# Mutating a nanobody against a DUF3343 protein

Our target is a DUF3343 domain-containing protein from a Cloacimonadota bacterium.

Target sequence: MMSLLIFESIHYVMIAEEILKKGNIDYTLVSIPKALAPECGMALKVSCEVKDTITRILENEGIQPLKVFEH

Starting nanobody, numbered sequentially along the chain: QVQLQESGGGLVQAGGSLRLSCTTSGLTSSIRAISWFRQAPGEEREFVGAILVARGTTDYADSVKGRFTISRDNAKNTFYLQMNSLKTEDTAVYYCAALTTSRGGSGKGYTYWGQGTQVTVSS

Computed backbone of the complex, before any changes:
């Protein structure tokens, strides 16, 4: 079960990716349809098991996902 | 892998314009976004703007909105940063960066960096 973390811009996707890399958190960068994210065509895919932990790490760095979808 | 080479930097008077180029080579089909960053002496690297390759959507830092524009040569692997109304605080080394994934559009993201090009804005 995977979660998609959607951000408002590619800049935030890049920041989030670097934070996840530094934390050795497993993720996948994926392309997504406009219907899911009209502002940005890229998202971070993570396991649902770590989604809440990842969201908290990102929020502590001042980054909030725009949307989160379960997959 | 992907290689990036910036060009077009130089000395320009405040209020002037300059266009930077970012020429990409290698596995360019893996590039999902091209972004520009800059770094002034004694400062951390700062985001300037980015373009999503597939959609053509652009995003800019507040400090450059309305003055800088990112574009792409449709037939080529060259991206541009058009810088207008330059200010002395725009003085920096400018880097282009490519965010890549595997050809399937998913996977670990890798960012490849150019060597940078110096932009100096004189008053």
């Amino acid at each position: 079960m995977m979660s998609l973390l959607i951000f408002e811009s590619i800049h935030y996707v890049m920041i989030a990716e670097e934070i996840l890399k530094k934390g050795n958190i497993d993720y996948t960068l994926v392309s997504i349809p406009k219907a899911l994210a009209p502002e940005c065509g890229m998202a971070l895919k993570v396991s649902c098991e770590v989604k809440d932990t990842i969201t908290r790490i990102l929020e502590n760095e001042g980054i909030q996902p725009l949307k989160v979808f379960e997959h | 892998q992907v290689q990036l080479q910036e060009s077009g930097g130089g000395l320009v008077q405040a209020g002037g314009s300059l266009r930077l180029s970012c020429t990409t080579s290698g596995l360019t089909s893996s590039i999902r976004a091209i972004s520009w960053f800059r770094q002034a002496p004694g400062e951390e690297r700062e985001f300037v703007g980015a373009i999503l390759v597939a959609r053509g959507t652009t995003d800019y830092a507040d400090s450059v909105k309305g003055r800088f524009t990112i574009s792409r040569d449709n037939a080529k692997n060259t991206f541009y940063l058009q810088m207008n109304s330059l200010k002395t605080e725009d003085t920096a080394v400018y880097y282009c960066a490519a965010l890549t994934t595997s050809r399937g559009g998913s996977g670990k993201g890798y960012t490849y960096w150019g060597q940078g090009t110096q932009v100096t804005v004189s008053s």

Every structure and every verdict on binding here comes from computation rather than experiment.

## G107A

Binding to the target after G107A is predicted to drop. In the starting design, our parent sequence, Gly107 of CDR3 forms a backbone-to-backbone hydrogen bond with Leu29 on a target strand. With alanine, no reliable pose emerges. Perhaps this spot has little room for a side chain, or needs a backbone shape that suits glycine. We keep the glycine.

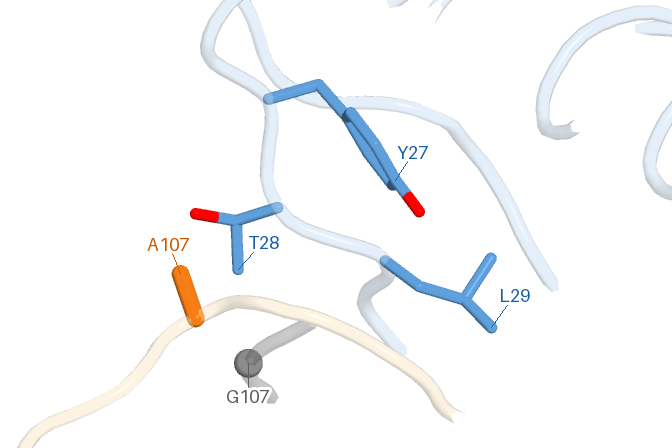
G107A overlaid on the parent's pose, with the old residue in gray, the new one in orange, and target Tyr27, Thr28 and Leu29 in blue. In every panel, a dashed line is a polar contact in that particular model; the text goes by what most predictions agree on, which may be fewer bonds.

## L52N

For the L52N mutant, the interface is predicted to bind far better. Leu52, in CDR2, rests against the target's Ile10 and Met42. Asparagine instead hydrogen-bonds to the backbone of target Cys40, so a polar amide seems to suit this loop edge better than a hydrocarbon. Meanwhile, binder Ala50 picks up contact with Ile10, and binder Asp59 loses its hydrogen bond to target Ser9. This mutant becomes the parent sequence.

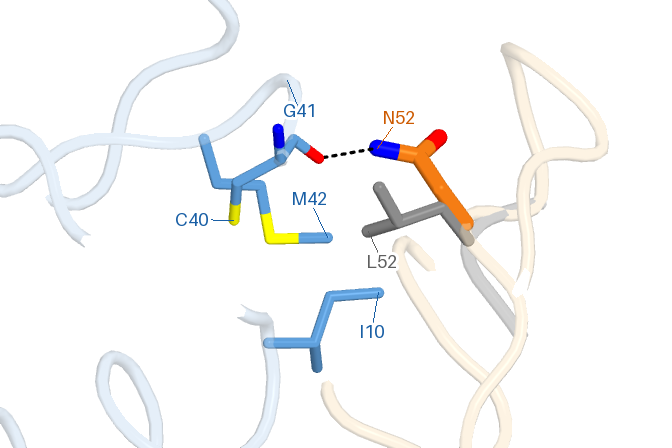
L52N with target Ile10, Cys40, Gly41 and Met42.

## S102R

Next comes S102R, and relative to the parent sequence, computed binding improves. Neither serine nor arginine at this CDR3 position holds a steady contact with the target, and binder Arg55 even loses a hydrogen bond to the backbone of target Pro33. The contacts don't explain the gain, but we carry Arg102 forward.

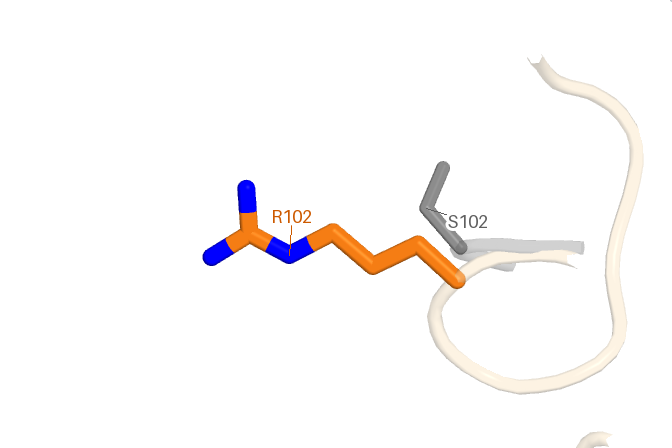
S102R, with no target residue near enough to be drawn.

## A50P/T57K/G105F/G107N

The A50P/T57K/G105F/G107N mutant's engagement with the target is expected to fade sharply. In the parent's CDR2, Ala50 sits against target Ile10, and Thr57 hydrogen-bonds to the backbone of target Glu39. In CDR3, Gly105 grazes target Leu29 while Gly107 pairs with its backbone. The mutant cannot be placed with confidence. Losing Gly107 is a suspect, since that alone was harmful, but any of the four could contribute. We keep none.

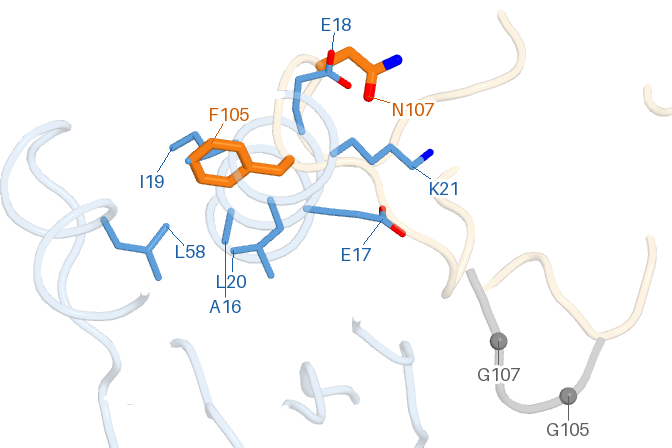
G107N and G105F overlaid on the parent's pose, with target Ala16 through Lys21 and Leu58.

## N52D/G107S/G109A/Y110S

So, N52D/G107S/G109A/Y110S versus the parent sequence: the mutant is predicted to bind much more weakly. The pose shifts. Asp52, which lacks asparagine's hydrogen-bond donor, lies against target Ile10 with no bond to Cys40.

In CDR3, position 107 moves its backbone pairing from target Leu29 to Ser31. Gly109, whose backbone bonded to target Glu17, Lys21 and Tyr27, now pairs with Leu29 as an alanine, and position 110 trades a light touch on Lys21 for one on Leu29. The loop appears to have slid along the strand, though we cannot say which mutation moves it. The parent sequence stays.

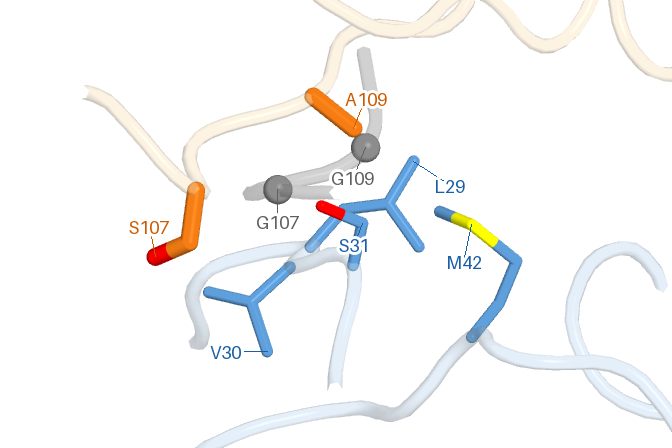
G109A and G107S with target Leu29, Val30, Ser31 and Met42, the old binder overlaid on the new pose.

## S29D/S35A/T57S/S106P

After S29D/S35A/T57S/S106P, the binder is expected to bind more tightly. Binder position 29, in CDR1, has no lasting target contact before or after. Ser35 brushes target Ile10 and Met14, and alanine brushes only Met14. Ser57 gives up threonine's hydrogen bond to the Glu39 backbone and merely skims that residue.

Pro106, like the serine before it, lightly touches target Thr28, Leu29 and Val30. Proline might steady CDR3 next to Gly107, but the contacts offer no clear reason for the gain. All four mutations enter the parent sequence.

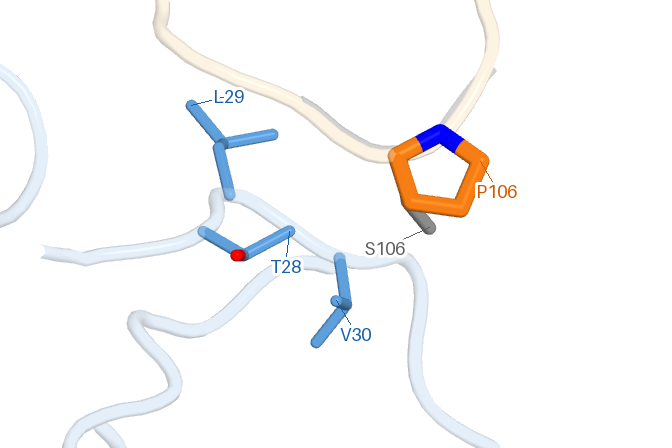
S106P beside target Thr28, Leu29 and Val30.

## R55E/S57R/T101I/G105S

Binding after R55E/S57R/T101I/G105S is predicted to fall steeply. The parent's Arg55, in CDR2, hydrogen-bonds to the backbones of target Ile32, Ala37 and Pro38, and lies against Lys34 and Gly41. Glutamate cannot donate such bonds, and in a shifted pose it only grazes Ile32.

Arg57 does reach the Pro38 backbone, and Ile101 keeps threonine's packing on target Leu29. However, Ser105 loses glycine's faint contact with Leu29, and binder Gly109 lets go of target Tyr27. Losing Arg55 plausibly accounts for part of the damage. We discard the set.

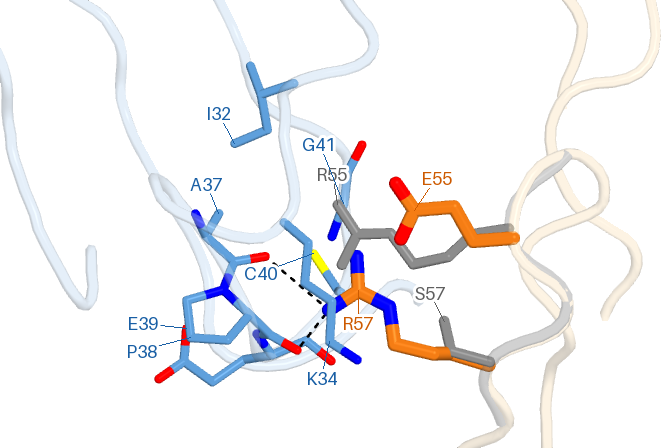
R55E and S57R with target Ile32, Lys34 and Ala37 through Gly41.

## A35V/R55I/D59G/P106I

For the A35V/R55I/D59G/P106I mutant, the modelled interface binds far worse. The nanobody adopts a different pose altogether. Ile55, unable to make arginine's side-chain hydrogen bonds, ends up against target Glu17, Glu18 and Lys21. Ile106 leaves the strand for target His11, Ile15 and Ile63. Position 35 moves from target Met14 to Ile10, and position 59 from Ser9 to the fringes of Leu29 and Met42. These new contacts reflect the relocation, so they say little about each side chain. Nothing carries forward.

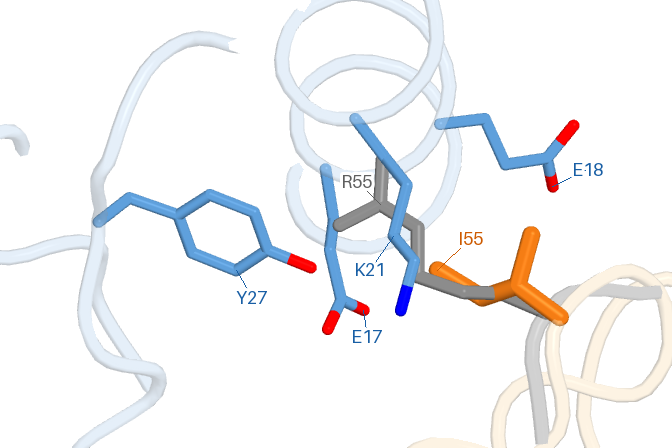
R55I with target Glu17, Glu18, Lys21 and Tyr27, the old binder overlaid on the new pose.

## P106T

Now P106T: relative to the parent sequence, predicted binding deteriorates. Threonine skims target Thr28, Leu29 and Val30 just as proline does, and binder Arg55 even regains its bond to the Pro33 backbone. The contacts don't account for the loss, so we might infer that proline helps by restricting the loop's shape. Pro106 stays.

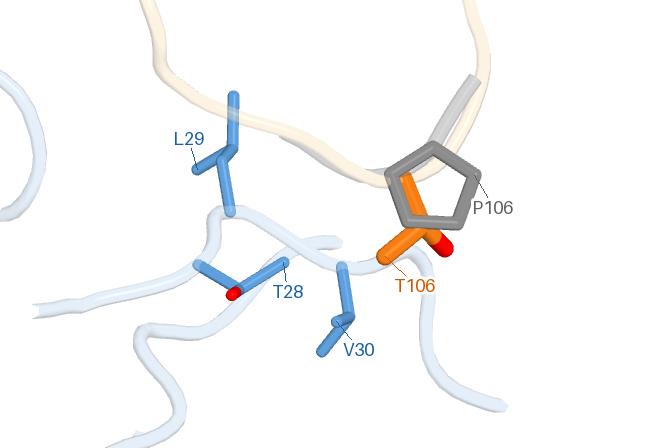
P106T beside target Thr28, Leu29 and Val30.

## R55W

The R55W mutant's engagement with the target is predicted to weaken. Here we see position 55 in isolation. Tryptophan spreads over target Pro33, Lys34, Pro38, Cys40 and Gly41, but arginine's hydrogen bonds to Ile32, Ala37 and Pro38 are gone. This loop seems to want donors for its backbone carbonyls, which a guanidinium group supplies well and aromatic packing does not replace. We keep Arg55.

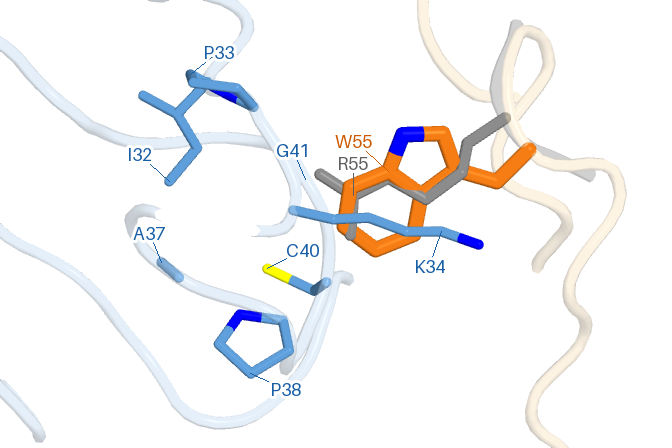
R55W with target Ile32, Pro33, Lys34, Ala37, Pro38, Cys40 and Gly41.

## A33V

So, A33V versus the parent sequence: they are predicted to bind about the same. Ala33, in CDR1, sits against target Ile10. Valine extends that nonpolar contact to Met14 and Met42, while binder Asp59 gains packing on Ile10 and a hydrogen bond to the His11 backbone. The patch apparently tolerates a slightly larger side chain without rewarding it. Ala33 remains.

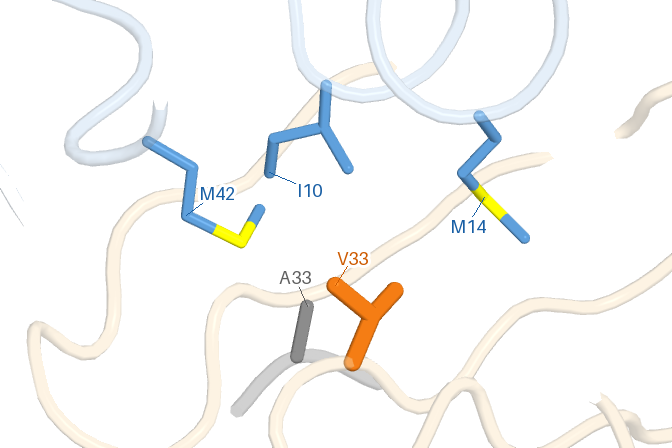
A33V with target Ile10, Met14 and Met42.

## S57T

After S57T, the binder is expected to bind much as before. Restoring threonine turns serine's slight contact with target Glu39 back into a hydrogen bond to its backbone, and binder Lys108 gains a bond to the backbone of target Tyr27. This suggests that T57S contributed little to the earlier four-mutation gain. We stay with Ser57.

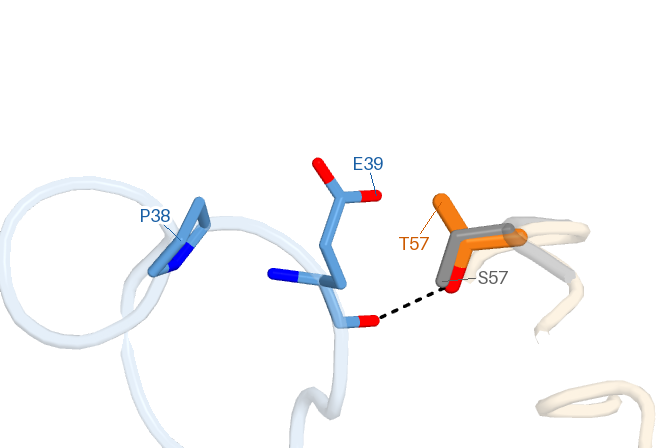
S57T beside target Pro38 and Glu39.

## R32F/G107S/K108Q/G109W

Binding after R32F/G107S/K108Q/G109W is predicted to be greatly reduced. In the parent, Arg32 of CDR1 hydrogen-bonds to target Ser31, which phenylalanine's ring cannot do. The other mutations rewrite the CDR3 stretch where Gly107 pairs with target Leu29, Lys108 leans on Tyr27, and Gly109 bonds to Glu17, Lys21 and Tyr27. No convincing pose is found. Replacing both glycines may crowd this close approach, although the effects cannot be separated. The parent sequence stands.

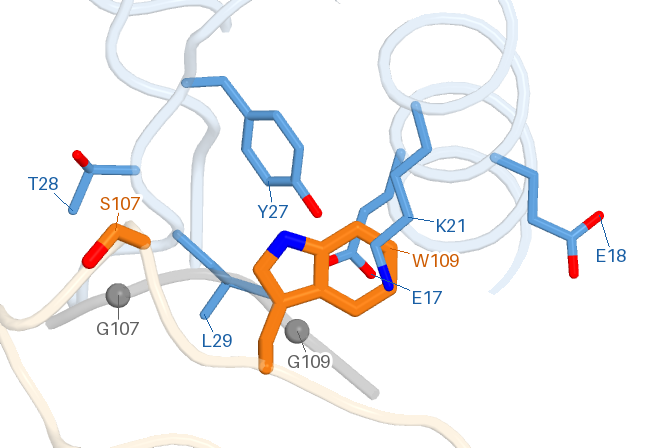
G109W and G107S overlaid on the parent's pose, with target Glu17, Glu18, Lys21 and Tyr27 through Leu29.

## A33Y/T101L/P106S/G109H

For the A33Y/T101L/P106S/G109H mutant, the interface is computed to bind far worse. The parent has Ala33 against target Ile10, Thr101 against Leu29, Pro106 beside the strand, and Gly109 bonded through its backbone. The mutant's placement is too uncertain to read new contacts. Rings at 33 and 109 may be too bulky, and losing proline may loosen CDR3, but those are guesses. We adopt none of them.

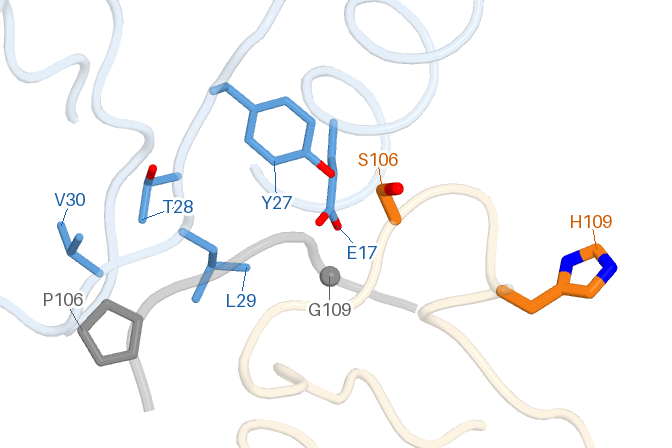
G109H and P106S overlaid on the parent's pose, with target Glu17 and Tyr27 through Val30.

## D59E

With D59E, predicted binding holds roughly level with the parent sequence. Asp59, in CDR2, only just reaches target Ser9. Glutamate, one carbon longer, packs against Ser9 and Ile10 and hydrogen-bonds to the backbones of Ile10 and His11. A carboxylate suits the start of a helix, yet the cost of desolvating and ordering it may cancel the benefit. Asp59 stays.

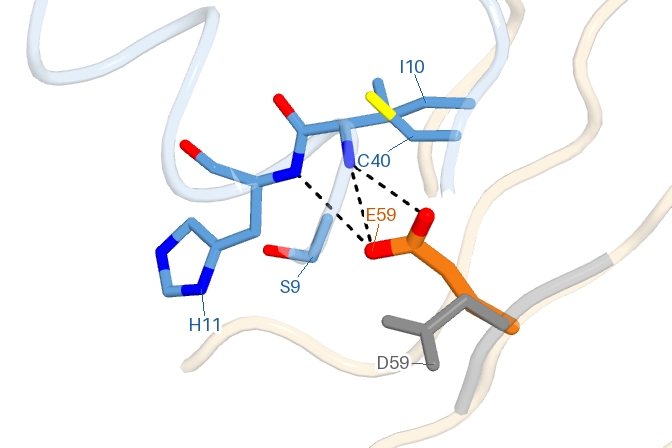
D59E with target Ser9, Ile10, His11 and Cys40.

## R55W/K108N/G109W/Y110E

The R55W/K108N/G109W/Y110E mutant's engagement with the target is expected to fall off drastically. It replaces Arg55, a change already unfavorable alone, together with Lys108 against target Tyr27, the backbone-bonded Gly109, and Tyr110 at the edge of target Glu17 and Lys21. No dependable pose results, perhaps because the CDR2 and CDR3 anchors are disturbed at once. The parent sequence is unchanged.

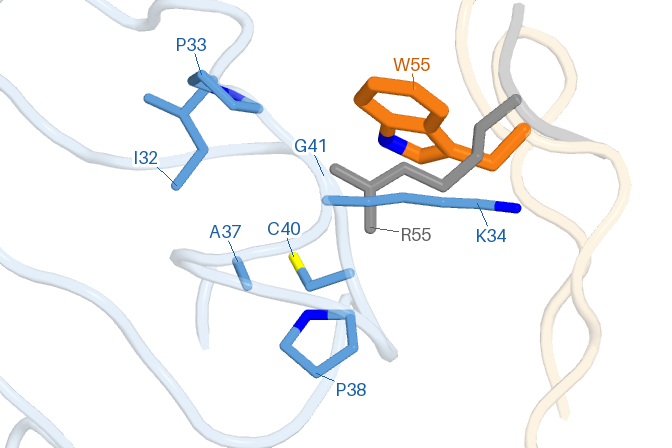
R55W with target Ile32, Pro33, Lys34, Ala37, Pro38, Cys40 and Gly41.

## What this target wants

The best design carries S29D/S35A/L52N/T57S/S102R/S106P. It has a confidently modelled interface and is predicted to bind far better than the start.

Its sequence: QVQLQESGGGLVQAGGSLRLSCTTSGLTDSIRAIAWFRQAPGEEREFVGAINVARGSTDYADSVKGRFTISRDNAKNTFYLQMNSLKTEDTAVYYCAALTTRRGGPGKGYTYWGQGTQVTVSS

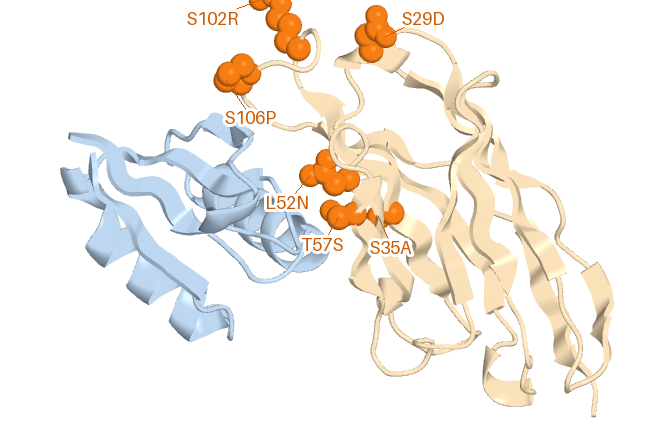
The whole complex, with the target pale blue, the binder pale orange, and side chains that differ from the start as orange spheres.

In CDR2, the predictions favor hydrogen-bond donors facing the target's loop backbone: Asn52 for Cys40, and Arg55 for Ile32, Ala37 and Pro38. In CDR3, they favor glycine at 107, pairing with target Leu29, and proline just before it. Gly109, bonded to target Glu17, Lys21 and Tyr27, also looks worth keeping, though it was only replaced alongside other mutations.

Around these anchors, binder Ala33 and Ala50 and the framework's Phe37 and Phe47 provide nonpolar cover for target Ile10, His11 and Met14. Binder Leu99 and Thr101 rest on target Leu29, Lys108 lies against Tyr27, and Arg32 bonds to Ser31. Arg102 is favored for reasons the contacts don't show, while conservative swaps at binder positions 33, 57 and 59 make little predicted difference.

The predictions argue against adding side chains at the binder's glycines 107 and 109, and against trading the hydrogen bonds at 52 and 55 for hydrophobic or acidic groups. They favor keeping those backbone-directed bonds in place over simply adding contact.